The surface this binder covers is a mostly helical face of a dynein light chain, where acidic and polar side chains sit beside hydrophobic ones. The binder is a nanobody, and both chains are numbered sequentially, without an antibody scheme. All structures here are computed, so every effect on binding is a prediction rather than a measurement.

Target: MAFGDVRRHSTGYSGTRWPPTRVIIRITDMTEEMQKMAVNTASDALESCHKLGDIAAFIKKSFDVQLYSGWMCVVGRSFGSQVTHQIQHYIYFFIRDLAILLWKCD

Starting nanobody: QVQLQESGGGLVQPGGSLRLSCIASGRTSDIFWSGWFRQVPGKERTFVSGIWSKDDFTYYVNSVKGRFTISRDRAKNTVYLQMNSLKPEDTAVYYCAALSRRSIDVYWGQGTQVTVSS

Predicted structure:
Amino acid sequence: MAFGDVRRHSTGYSGTRWPPTRVIIRITDMTEEMQKMAVNTASDALESCHKLGDIAAFIKKSFDVQLYSGWMCVVGRSFGSQVTHQIQHYIYFFIRDLAILLWKCD
Amino acid sequence: QVQLQESGGGLVQPGGSLRLSCIASGRTSDIFWSGWFRQVPGKERTFVSGIWSKDDFTYYVNSVKGRFTISRDRAKNTVYLQMNSLKPEDTAVYYCAALSRRSIDVYWGQGTQVTVSS
């Protein structure tokens, strides 16, 4: 069973449309709840960090704390990728001008 | 930096309820996420529930959904975990945690024991 939808939590995303205006979700097999976690974490990383590597580290470490270890993250403006991932543990999205790939392998 | 202090643990019968509190002090404006973990002796800490400071979005591990509710009082810098329909399997030390924008360091409280037994 996936995480519940936004209405089951009553305190979901703050009443703005999903996804937020500056966010484009390209490919994911995550639940909507987990997608919101990824976007919220990336937003906080952008407020906290400037360098792309630091943003990736912030996101990876946050997910490791919240959802068990084994997360990996790539942040850039343009890249190709091919990764192996656990089912429902993959998201590729843009926030502002940054592409973010976040996934869990074992 | 940030200091966290839990309270509200105790002994309760199965089916009972407890409410845990976590008071944050220090640089609390930098906290973007708060949450609860629990630990049984000999095992690693495991995630229970979290709440985002920005929009109060909440998230729960499946085993507690519908029974536990995380919430907060911004004026008191306090995060709560309301635990209902408690089961013996919920017996653990419960820890409050917070993540800060200044670094990805995890801040931990001291833990509070919850024991569910008949």

Each mutant is built on and compared with the reference, the best design so far. Replacements are always in the nanobody.

Q: In CDR3, R101 forms salt bridges with target D44 and E47 and a backbone hydrogen bond to S48. How does R101P look for binding?

A: Poor; predicted binding deteriorates, and the reference stays. No reliable pose emerges, but proline removes the positive charge and constrains the backbone, and either could be costly.

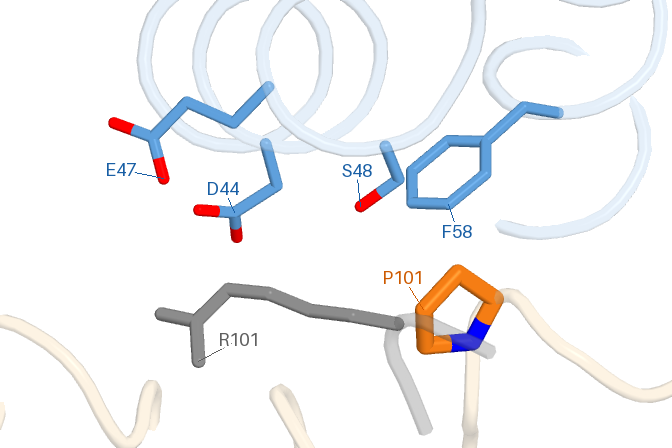
R101P beside target D44, E47 and S48, with the old side chain gray, the new one orange and target residues blue. In every panel, a dashed line is a polar contact in that particular model; the discussion ignores those that don't recur across predictions.

Q: Y59 in CDR2 rests against target E33 and M37. Is binding preserved in the Y59V mutant?

A: Yes, essentially preserved in the model, though the replacement isn't kept. Valine touches the same residues, suggesting that a smaller hydrophobic group can supply this packing.

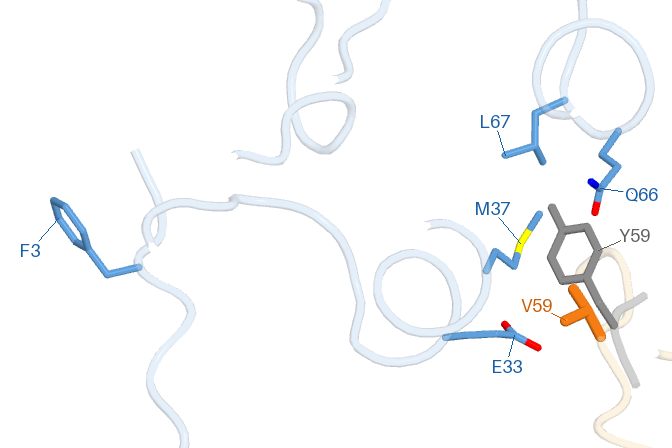
Y59V with target E33, M37 and Q66.

Q: W52 in CDR2 lies against target M37, N40 and T41. Does W52Y give the target a stronger partner?

A: Yes, a far stronger predicted partner, and the new reference. Tyrosine still packs against M37 and N40, and hydrogen-bonds to T41, Q66 and the M37 backbone. Nanobody L99 also gains contact with target V65. This partly polar site seems to suit a ring tipped with a hydroxyl.

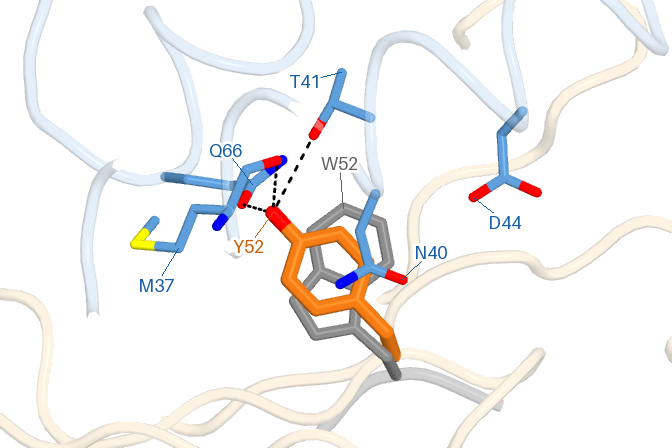
W52Y among target M37, N40, T41 and Q66.

Q: I104 in CDR3 sits against target F58 and K61. Does I104L help, hurt or make no difference?

A: It is neutral in the prediction, so isoleucine stays. Leucine, similar in size and hydrophobicity, keeps that packing and adds a backbone hydrogen bond to K61 without evident benefit.

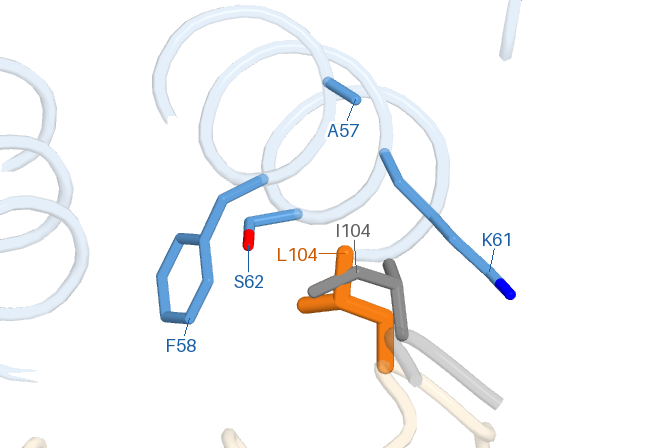
I104L beside target F58 and K61.

Q: D55 in CDR2 hydrogen-bonds to target N40. Should D55H go into affinity maturation?

A: Optional; predicted binding seems unaffected, and the reference stands. Histidine only grazes N40. Perhaps shedding a negative charge near an acidic surface offsets the lost bond.

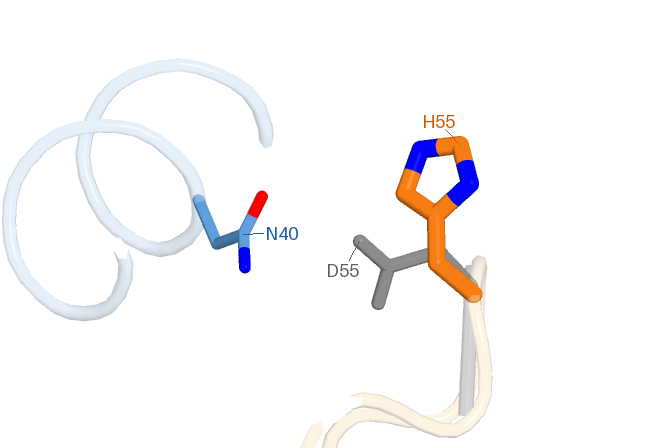
D55H next to target N40.

Q: Y52 hydrogen-bonds to target M37, T41 and Q66, while Y59 touches E33 and M37 and now bonds to Q66 too. If I introduce Y52A and Y59E, does binding go down?

A: Yes, predicted binding drops sharply, and the pair is discarded. There is no dependable pose to inspect. Alanine removes the ring and hydroxyl, and glutamate may repel target E33, but their effects can't be separated.

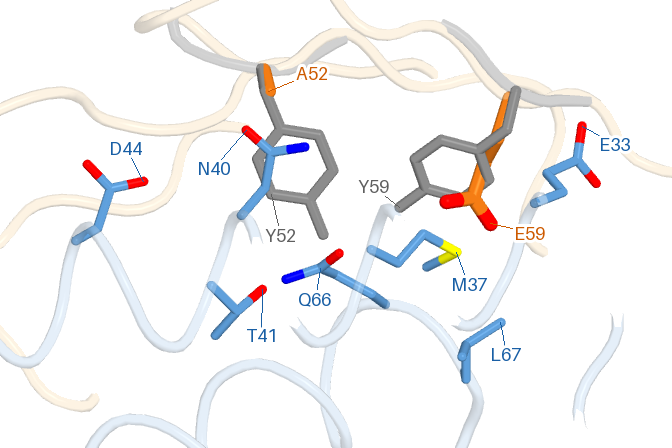
Y52A and Y59E laid onto the reference pose, with target E33, M37, T41 and Q66.

Q: K54 in CDR2 makes a hydrogen bond to target S43 and a salt bridge with E47. How does K54W look?

A: Very poor; computed binding deteriorates greatly, so lysine stays. The model can't place this mutant with confidence. A bulky, uncharged ring is probably a bad substitute for a flexible cation here.

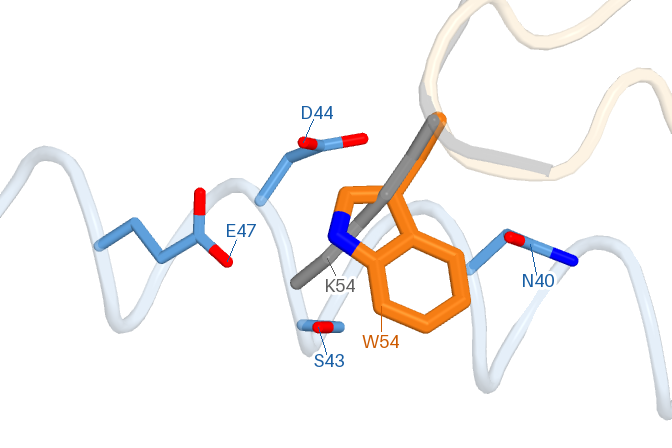
K54W laid onto the reference pose, with target S43, D44 and E47.

Q: Y52 and Y59 both pack against target M37 and hydrogen-bond to Q66. Is binding preserved with Y52H and Y59F together?

A: No, it is predicted to be greatly reduced, and neither is kept. Histidine retains only packing against target N40, while phenylalanine touches E33, M37 and L67. Nanobody F47 picks up contact with target Q66. The missing tyrosine hydrogen bonds are a plausible cause, though this pair can't show which replacement matters more.

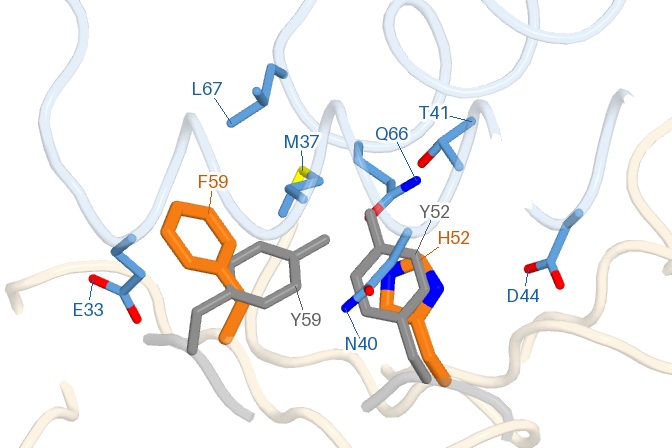
Y52H and Y59F with target E33, M37, N40, Q66 and L67.

Q: D55 offers target N40 a charged hydrogen-bond partner. Does D55N make a stronger binder than the reference?

A: Yes, a stronger one by prediction, and it becomes the reference. Asparagine keeps the N40 bond, while nanobody K54 gains a salt bridge with target D44 and nanobody R101 a hydrogen bond to target S48. Removing the charge while preserving the bond probably helps beside this acidic patch.

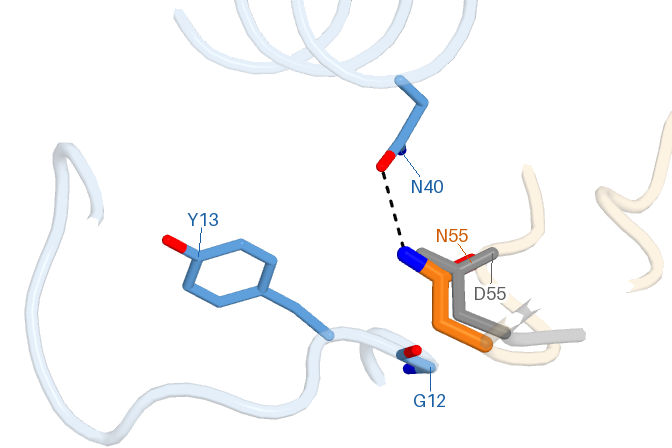
D55N near target G12, Y13 and N40.

Q: N55 now holds the hydrogen bond to target N40. How does N55I rate: helpful, harmful or neutral?

A: It hurts modeled binding badly, so asparagine stays. Isoleucine leans on target G12 and N40, but its side chain can't hydrogen-bond. Nanobody K54 also loses its bonds to target S43 and D44, and R101 its hydrogen bond to target S48. The position seems to need polarity, with neutrality alone being insufficient.

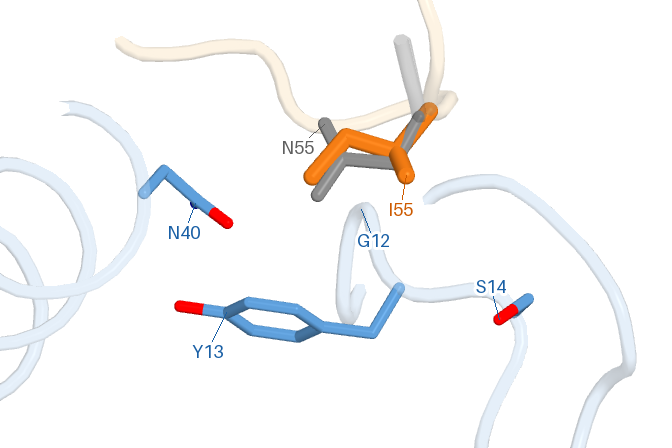
N55I near target G12, Y13, S14 and N40.

Q: Y52 reaches target M37, N40, T41 and Q66. Should Y52H on its own go into affinity maturation?

A: No; it is expected to undermine binding severely and is dropped. Histidine touches N40 and bonds to target D44, but tyrosine's hydrogen bonds vanish, and nanobody K54 and R101 lose their D44 salt bridges. The shorter ring probably can't span the site, and it does damage even with Y59 intact.

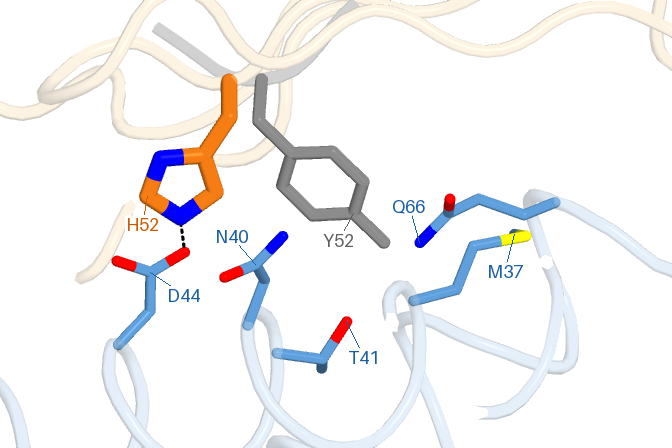
Y52H among target M37, N40, T41, D44 and Q66.

Q: F57 in CDR2 rests on target K36. If I introduce F57S, does binding go down?

A: Yes, it drops in the model, and phenylalanine stays. Serine merely brushes target N40. Nanobody K54 loses its bridge to target D44, and Y59 its bond to target Q66, so the ring may help position its CDR2 neighbors.

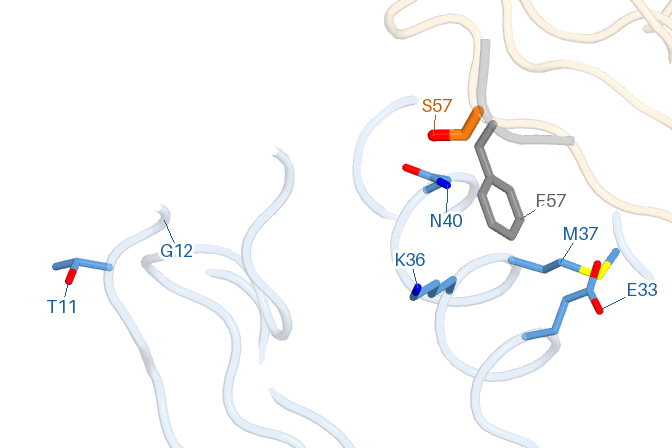
F57S with target E33, K36 and N40.

Q: In CDR3, R102 has no lasting target contact, while I104 packs against target F58 and K61. How do R102P and I104A look together?

A: Promising: predicted binding improves, and both enter the reference. Proline lightly touches target S48, C49 and F58, and alanine keeps the F58 contact. Nanobody S103 gains a backbone hydrogen bond to target K61, while R101 stops packing against target F58. The loop may settle into a better shape, but neither replacement can take the credit alone.

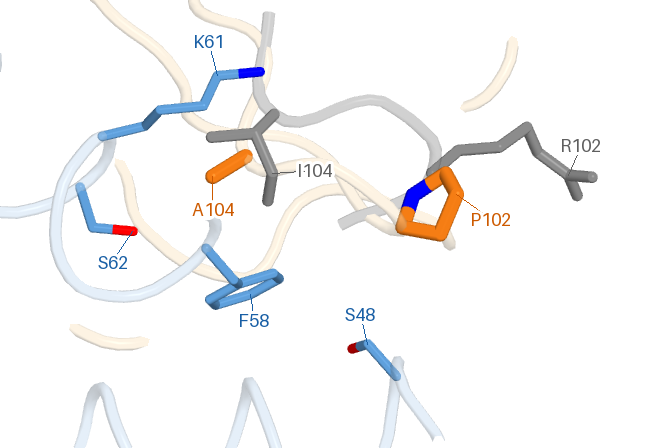
R102P and I104A beside target S48, F58 and K61.

Q: D56 in CDR2 only skims target F3. Is binding preserved in D56L?

A: Yes, predicted binding is essentially preserved, and the reference is unchanged. Leucine finds no steady partner, which suggests a peripheral position.

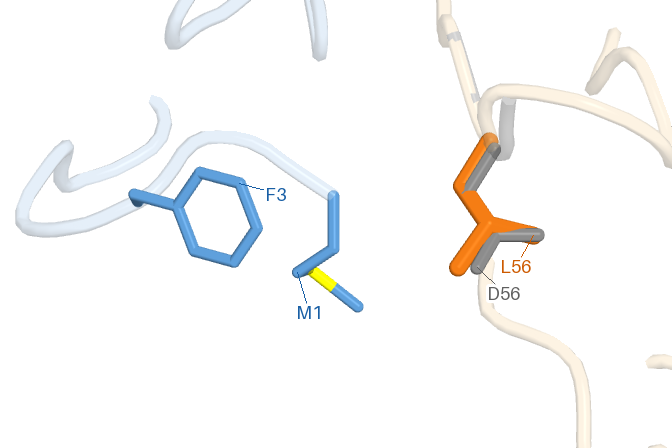
D56L with target M1 and F3.

Q: F32 in CDR1 lies against target D44 and F58. Does F32G give the target a stronger partner?

A: No, a weaker one in the model, so it is set aside. Glycine hardly reaches D44, and nanobody Y52 loses packing against target M37 and T41. New contacts elsewhere, including nanobody T46 against target Y68, apparently can't make up for the missing ring.

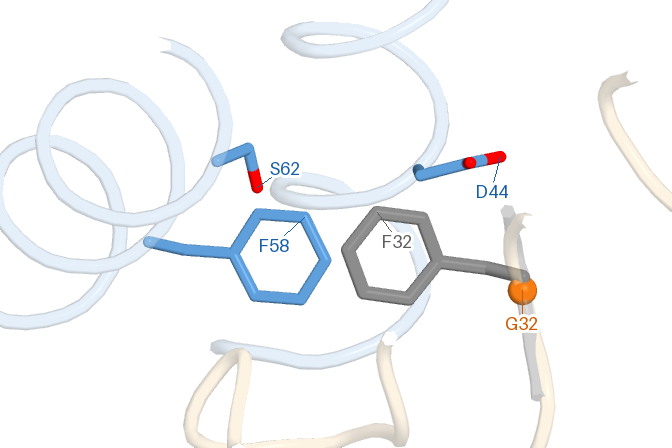
F32G beside target D44, F58 and S62.

Q: S103 in CDR3 makes a backbone hydrogen bond to target K61. Does S103K help, hurt or change nothing?

A: Its computed effect is neutral, and serine stays. Lysine makes only glancing contact with target F58 and K61, so the backbone bond appears dispensable.

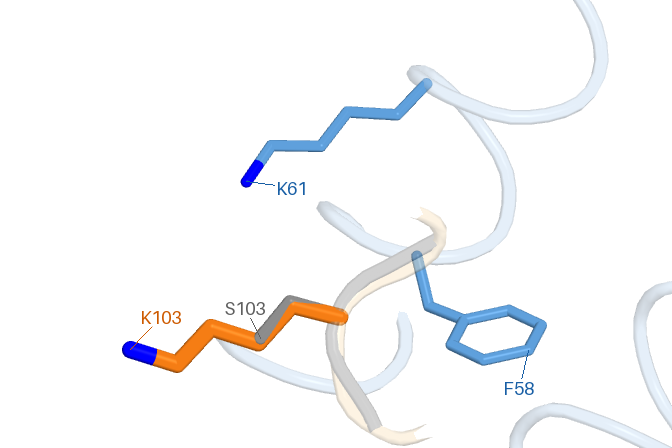
S103K next to target F58 and K61.

The best design overall carries W52Y, D55N, R102P and I104A. It is predicted to bind far better than the starting nanobody, with a confidently modeled interface.

Final nanobody: QVQLQESGGGLVQPGGSLRLSCIASGRTSDIFWSGWFRQVPGKERTFVSGIYSKNDFTYYVNSVKGRFTISRDRAKNTVYLQMNSLKPEDTAVYYCAALSRPSADVYWGQGTQVTVSS

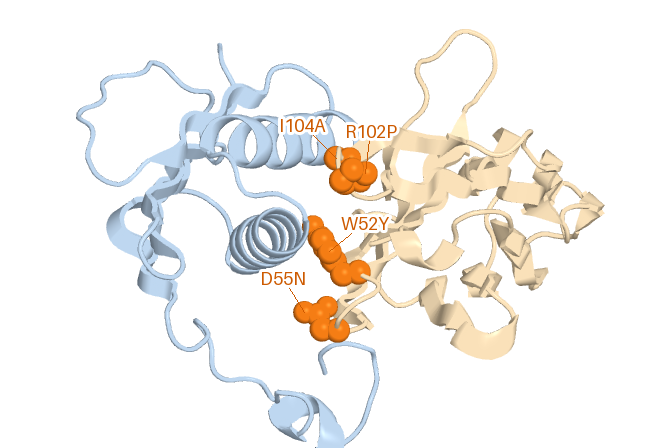
The whole final complex, with the target pale blue, the nanobody pale orange and the side chains that differ from the start as orange spheres.

For this target, the predictions favor a CDR2 that combines packing with hydrogen bonds. That means tyrosine at 52 to reach target M37, T41 and Q66, a neutral, polar asparagine at 55 for target N40, and a ring at 57 against target K36. They also favor positive side chains at nanobody positions 54 and 101, facing target D44 and E47, and an aromatic at 32 against target D44 and F58. In CDR3, proline at 102 and alanine at 104 are favored as a pair, while nanobody positions 56, 59 and 103 each tolerate the single replacement tried.

The models argue against histidine at 52, a hydrophobic side chain like isoleucine at 55, stripping the rings from 32 or 57, and trading the charges at 54 or 101 for tryptophan or proline, respectively.